# Shaping a minibinder against yeast Coa6

The target was cytochrome c oxidase assembly factor 6 (Coa6) from Saccharomycetales, a small protein that helps build the last enzyme of the mitochondrial respiratory chain. The site combined two helical stretches with neighboring loop residues.

Target sequence: MGLFSSEKAEQPDMVKRSSRKVCWEARDKFFACLDKHNIEDAVKNSKEATKNCGAEEKEFEKDCVKSWVEYFKQKRANDIEKERQLKILEERGAIKLDSTTSFK

Starting binder, 82 residues: SEEEEVLKIIKMHIEMLKKLVKKKEEEAGGDEEEKKKVEEYKEMVASMQKKLNYLKKNIDDKELLYTLAGITKYHLLKLMNQ

Predicted complex (target, then binder):
Amino acid sequence: MGLFSSEKAEQPDMVKRSSRKVCWEARDKFFACLDKHNIEDAVKNSKEATKNCGAEEKEFEKDCVKSWVEYFKQKRANDIEKERQLKILEERGAIKLDSTTSFK
Amino acid sequence: SEEEEVLKIIKMHIEMLKKLVKKKEEEAGGDEEEKKKVEEYKEMVASMQKKLNYLKKNIDDKELLYTLAGITKYHLLKLMNQ
């Protein structure tokens, strides 16, 4: 049972669902490590991400390919920022709704 | 359908990426460092095209469909801003 070719693995086949699942799992583990270390933007803070989460990062890069890894890191940073902005808007909306539009 | 619209968007992103990579190849001339970047871009775009061809026959694979839409958009915008 040669589970995989013995030569250097080229790229995971992302059309294959099992390979994709392994990639997603590695991504989630890396992101959980980033969360643990309060690293939101792993692209801008790549040195800190590698220092604290390098092992998870290597597994992520092995299982996903670099171009997908870059995208997922940026998407996570963007999603965190979007959620922050949505919370600010909700607080402003809730404050505006609670304060009622009274003219004084 | 929404999935068919997303597929059209992915196709558009890939077509624009191909044009940008071709332009960069023409601009690289004999610059070995730029030629290496161009080859890396070509490999990336070829991989995206392979996934698009798969999705044309497997549009119900929504997970890959939406992921590829994000990936192609990200790299298109990145390349446009260089």

On the target, one stretch presented Arg17, Arg20 and Trp24, the other Ser67, Trp68, Glu70, Tyr71 and Gln74, with Met14 and Val15 in a loop alongside. The binder met them with its second and third helices and the connecting loop. All structures and binding outcomes here were computed by a model, and none was measured. Each variant was built on and compared with the reference, the best design up to then.

## The face of the third helix

The first variant had leucine in place of Tyr54, tyrosine in place of Leu64 and glutamate in place of His75, and predicted affinity decreased sharply. Binder His75 had hydrogen-bonded to the backbone of target Ser67; glutamate lost that bond and put a negative charge near target Glu70. Leu54 still touched target Val15, but Tyr64 did not, and binder Glu63 lost its bonds to target Arg20 and Trp24. Any of the swaps could have contributed.

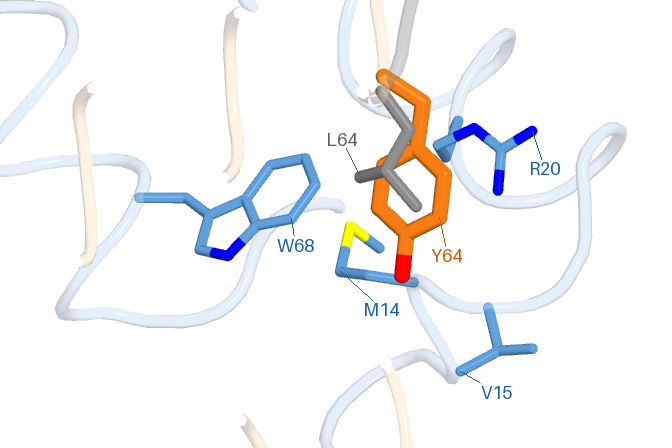
Tyrosine in place of binder Leu64 near target Met14, Val15, Arg20 and Trp68, with the old side chain gray, the new one orange and target residues blue. In every panel, a dashed line is a polar contact in that particular model; the discussion ignores those that don't recur across predictions.

Arginine in place of Met44, glutamine in place of Glu63 and aspartate in place of Thr67 were together expected to hurt binding badly. Neutral Gln63 gave up the salt bridge to target Arg20, and Arg44 only grazed target Ser67. Asp67 lost target Trp24 and set a carboxylate against Trp68 and Phe72, probably a costly place to shed water. The binder shifted, and its His75 came away from Ser67.

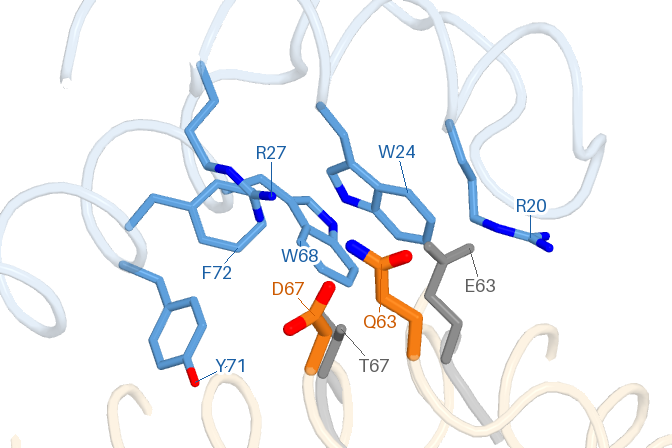
Aspartate in place of binder Thr67 and glutamine in place of Glu63, with target Arg20, Trp24, Trp68 and Phe72.

With aspartate in place of Asn53, alanine in place of Gly70 and valine in place of Ile71, predicted affinity increased. Gly70 had hardly reached target Tyr71, whereas alanine rested its methyl group against it; alanine also favors a helix more than glycine does. The shorter Val71 kept target Trp68 and Tyr71 and added Ser67, while position 53 stayed clear of the target. A snugger fit seemed plausible, though no swap could be credited alone. All three were carried into the new reference.

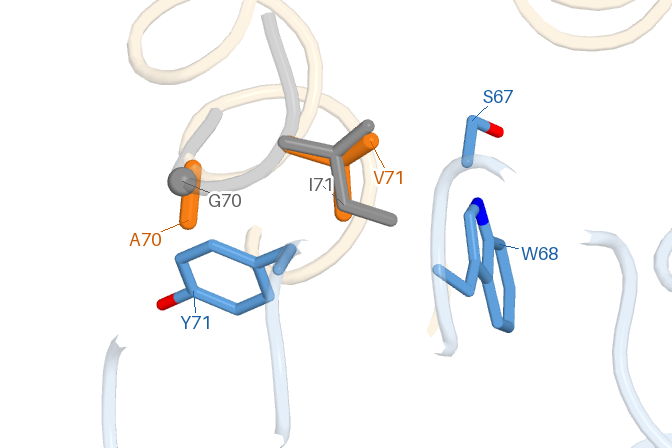
Valine in place of binder Ile71 and alanine in place of Gly70, beside target Ser67, Trp68 and Tyr71.

## The polar rim

A variant with glutamate in place of Asp61, lysine in place of Glu63 and tyrosine in place of Lys78 was far less likely to bind, by the model. It found no reliable pose, leaving only the old contacts to read. Binder Asp61 had paired with target Arg17 and Arg20, Glu63 with Arg20, and Lys78 with Glu70. The swaps respectively lengthened, reversed and removed a charged partner, and their effects could not be separated.

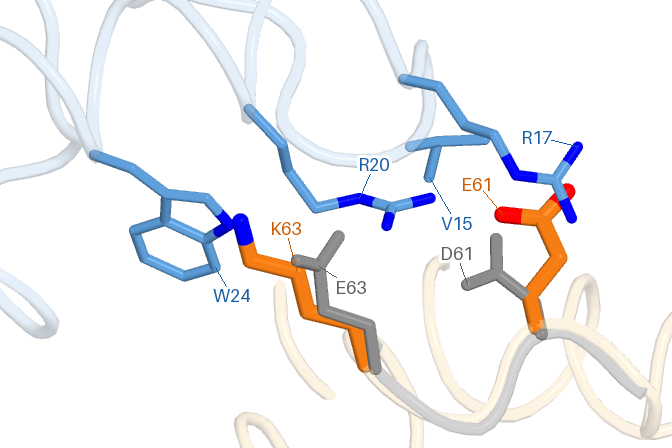
Lysine in place of binder Glu63 and glutamate in place of Asp61, overlaid on the reference pose near target Arg17, Arg20 and Trp24.

Next came glutamine in place of Glu43, tryptophan in place of Tyr54 and asparagine in place of His75, a set predicted to diminish binding greatly. Gln43 dropped a salt bridge to target Lys8, while Trp54 stayed on target Val15. The shorter Asn75 lost the backbone hydrogen bond to target Ser67 and the packing against Glu70. Position 75 was again a suspect, although position 54 had changed alongside it both times.

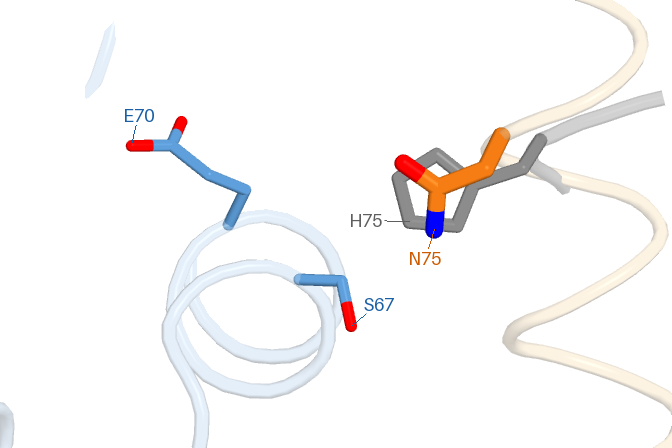
Asparagine in place of binder His75, near target Ser67 and Glu70.

Aspartate in place of Glu43, on its own, left predicted affinity about the same. The shorter acid no longer held target Lys8, so that salt bridge was apparently worth little, as is common for pairs exposed to water. The reference kept its glutamate.

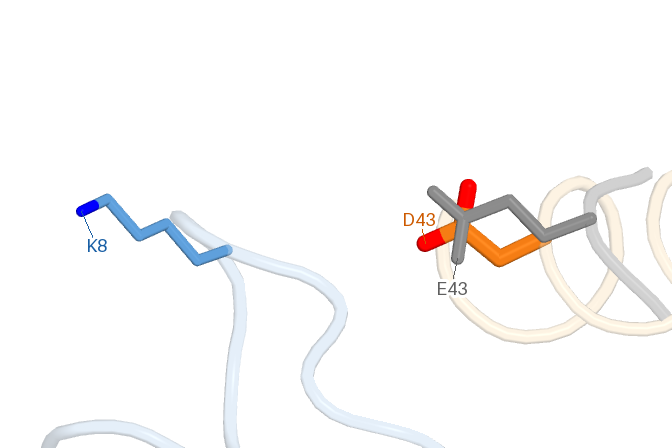
Aspartate in place of binder Glu43, with target Lys8.

Threonine in place of Lys78 was expected neither to help nor to hurt. Lysine had formed a salt bridge with target Glu70 from the far end of the third helix, and threonine made no lasting contact. This pair also looked dispensable, and the swap was not kept.

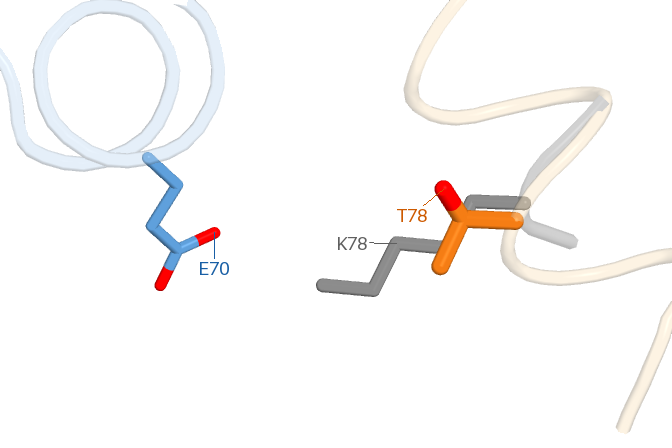
Threonine in place of binder Lys78, with target Glu70.

Tryptophan in place of Asp61 decreased predicted affinity steeply. The model could no longer settle the binder on the target. From the binder's loop, the small carboxylate had engaged both target Arg17 and Arg20, which a bulky neutral ring could not do in the same way. This single swap showed that the model depended on Asp61, whether for its charge, its size or its influence on the loop.

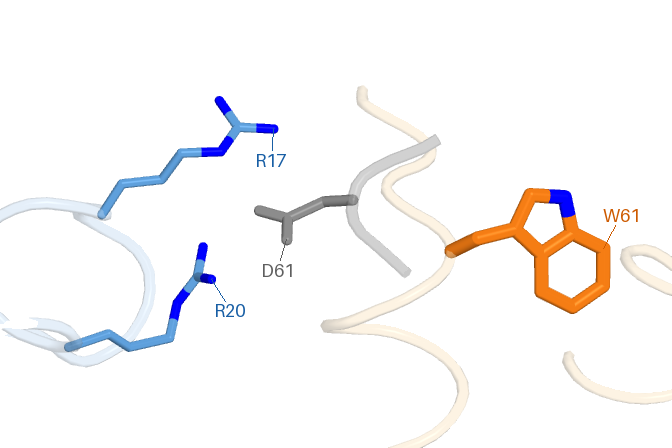
Tryptophan in place of binder Asp61, overlaid on the reference pose beside target Arg17 and Arg20.

## Around target Trp68 and Tyr71

Histidine in place of Glu40, tyrosine in place of Leu64 and serine in place of Ala70 made the binder much less likely to bind, by the model. Position 40 had scarcely met the target, and Ser70 still lay against target Tyr71. Tyr64 kept target Arg20 and Trp68, added Met14 and Val15, and hydrogen-bonded to the Met14 backbone. However, binder Glu63 lost Arg20 and Trp24, and binder Lys51 lost Met14, so the larger ring may have gained contacts at its neighbors' expense.

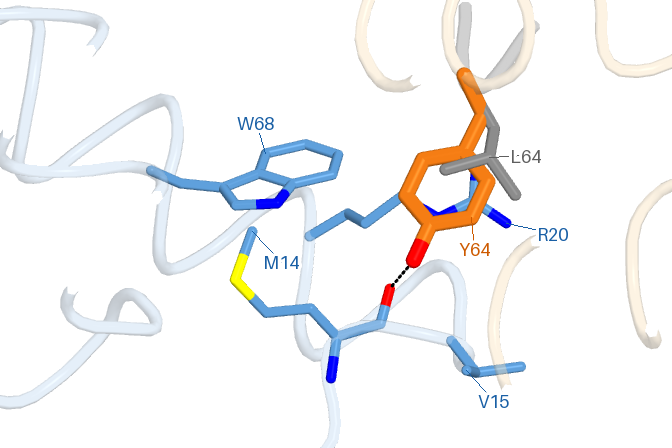
Tyrosine in place of binder Leu64, among target Met14, Val15, Arg20 and Trp68.

Alanine in place of Tyr54, lysine in place of Glu63 and isoleucine in place of Val71 brought a large decrease in predicted affinity. No dependable pose emerged. The swaps removed the ring that had covered target Val15 and reversed a charge beside target Arg20. Isoleucine had been accommodated at position 71 in the starting design, so it seemed the least likely to explain the lost pose.

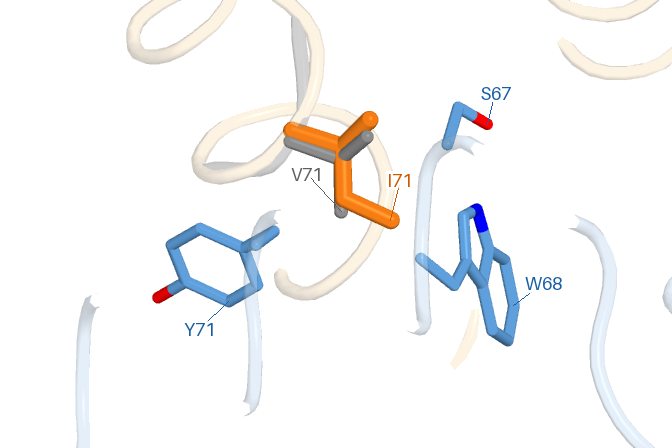
Isoleucine in place of binder Val71, overlaid on the reference pose with target Ser67, Trp68 and Tyr71.

The combination of alanine in place of Glu43, tryptophan in place of Met44 and tyrosine in place of Leu64 was expected to hurt considerably. Ala43 let go of target Lys8, and Trp44 gained a hydrogen bond to target Ser67. Tyr64 again spread onto target Met14 and Val15, while binder Lys51 lost both Met14 and Trp68. Every variant with Tyr64 had disturbed a neighbor, which suggested crowding, though that swap was never tested alone.

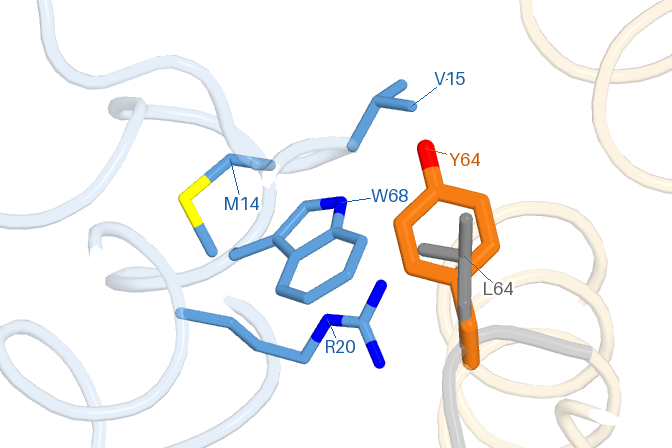
Tyrosine in place of binder Leu64, shown against target Met14, Val15, Arg20 and Trp68.

With glutamine in place of Glu43, glycine in place of Lys51 and aspartate in place of Tyr74, predicted affinity was essentially unchanged. Gly51 abandoned target Met14 and Trp68. Asp74 kept only target Tyr71, where tyrosine had also covered Glu70 and Gln74, and the salt bridges from binder positions 43 and 78 disappeared. Binder Met44 did pick up target Lys66, but the contacts hardly explained such tolerance. Lys51 and Tyr74 appeared replaceable, at least together, and the reference stood.

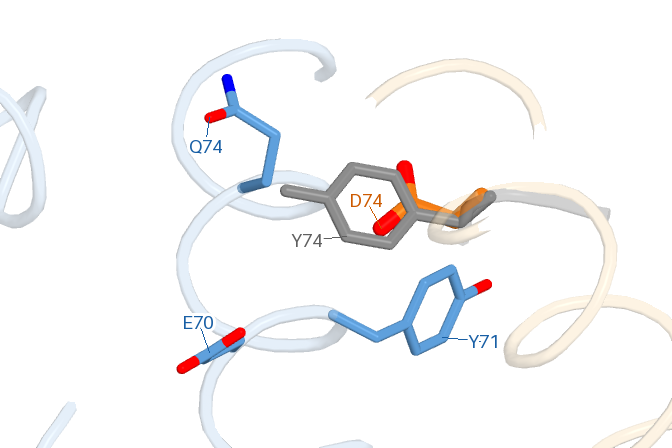
Aspartate in place of binder Tyr74, near target Glu70, Tyr71 and Gln74.

Proline in place of Asp61, phenylalanine in place of Val71 and leucine in place of Tyr74 were predicted to diminish binding severely. The binder had no convincing placement. Proline removed the charge facing target Arg17 and Arg20, and phenylalanine needed far more room against target Trp68 and Tyr71 than valine had. Either seemed a likelier cause than the swap at position 74.

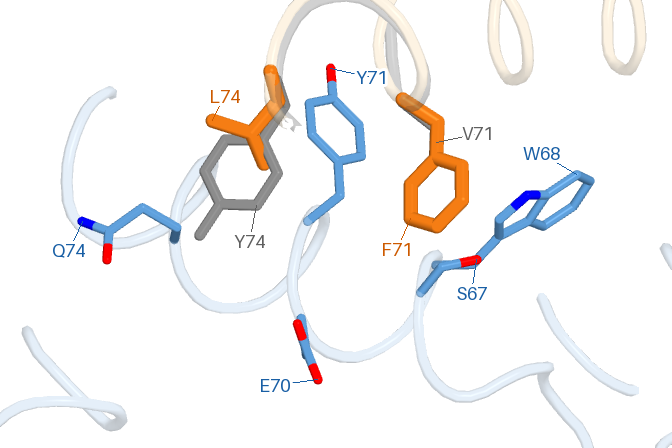
Leucine in place of binder Tyr74 and phenylalanine in place of Val71, overlaid on the reference pose with target Ser67, Trp68, Glu70, Tyr71 and Gln74.

Isoleucine in place of Ala70, with nothing else changed, was expected to hurt a great deal. Both side chains touched target Tyr71, so the contacts alone gave no reason. Most likely the space suited a methyl group, and a larger branched side chain held the helix away from the target.

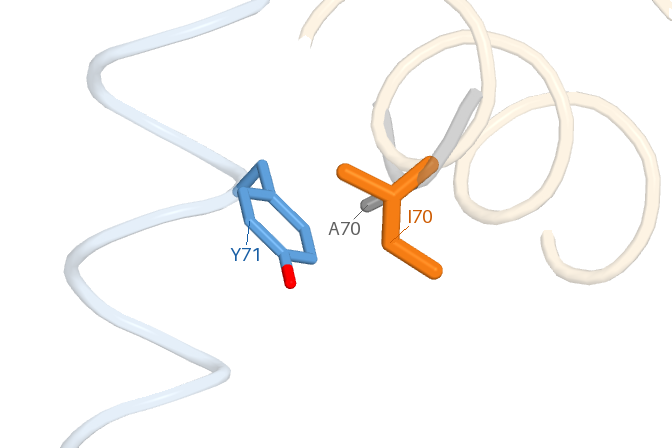
Isoleucine in place of binder Ala70, against target Tyr71.

Predicted affinity decreased heavily with lysine in place of Val71. The model produced no trustworthy complex. Valine had nestled among target Ser67, Trp68 and Tyr71 in the middle of the interface, where a long, charged side chain would presumably lack both room and water.

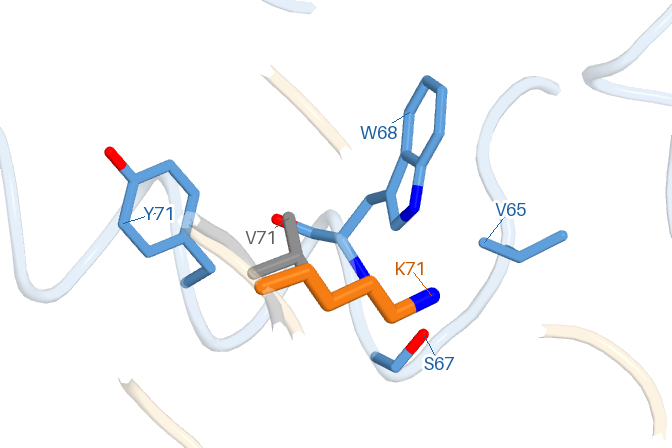
Lysine in place of binder Val71, overlaid on the reference pose near target Val65, Ser67, Trp68 and Tyr71.

## The second helix and the arginine edge

Glutamate in place of Lys51 was predicted to boost binding. It preserved the packing on target Met14 and Trp68 and added a hydrogen bond to Trp68, presumably by accepting from the indole NH, which lysine could not do. Binder Met44 also gained target Lys66 and Glu70, while binder Glu63 lost its hydrogen bond to target Trp24. The new bond was a plausible source of the gain, as was removing a positive charge. This variant became the reference.

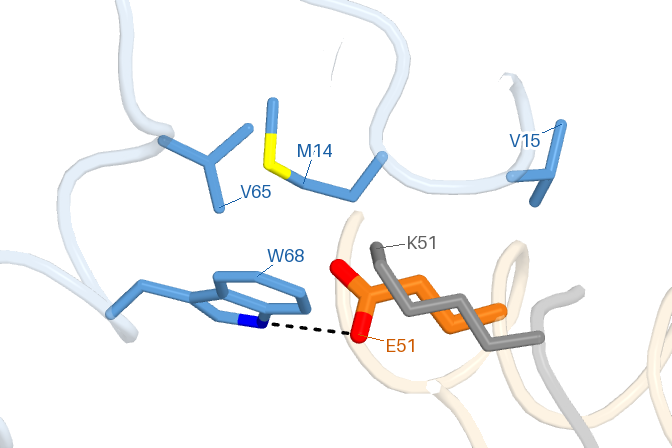
Glutamate in place of binder Lys51, with target Met14, Val15, Val65 and Trp68.

Arginine in place of Ser47, methionine in place of Lys50 and arginine in place of Glu63 left the binder about as likely to bind, by the model. Arg47 reached target Gln11, and Met50 gave up a salt bridge to target Asp13. Arg63 traded the salt bridge with target Arg20 for packing on Trp24, despite the like charge of nearby Arg27. The hydrogen bond from binder Glu51 also vanished. New packing may have offset these losses; in any case, an acid at position 63 was not essential here. The swaps were not kept.

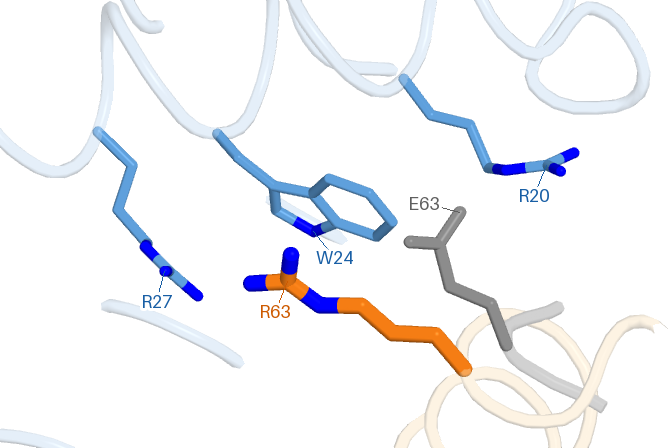
Arginine in place of binder Glu63, near target Arg20, Trp24 and Arg27.

## The complex as a whole

The best design carried Glu51, Asp53, Ala70 and Val71. Its interface was modelled with confidence, and its predicted affinity was far above that of the starting binder.

Final binder: SEEEEVLKIIKMHIEMLKKLVKKKEEEAGGDEEEKKKVEEYKEMVASMQKELDYLKKNIDDKELLYTLAAVTKYHLLKLMNQ

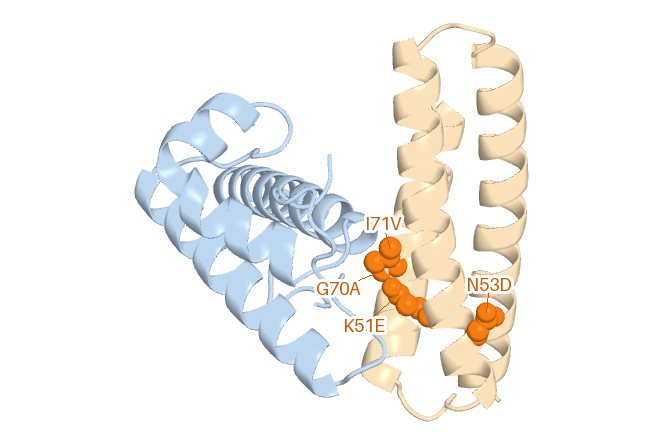
The whole final complex, with the target pale blue, the binder pale orange and side chains that differ from the start as orange spheres.

The predictions favored a close fit of compact, nonpolar side chains over target Trp68 and Tyr71: alanine at binder position 70, valine at 71 and leucine at 64. Around that core they favored aspartate at 61, facing target Arg17 and Arg20, and glutamate at 51, beside Trp68. Histidine at 75, bonded to the target Ser67 backbone, and tyrosine at 54, over target Val15, looked worth keeping, as did Met44 and Thr67, though none of these was changed alone.

Binder positions 43 and 78 could lose their salt bridges at little predicted cost, and 47, 50, 63 and 74 tolerated change in some combinations. The clearest things to avoid, by the model, were a bulky side chain at 70, a positive charge at 71 and a large neutral ring at 61. Variants with tyrosine at 64, phenylalanine at 71 or an acid at 67 or 75 were also disfavored, though each carried other swaps.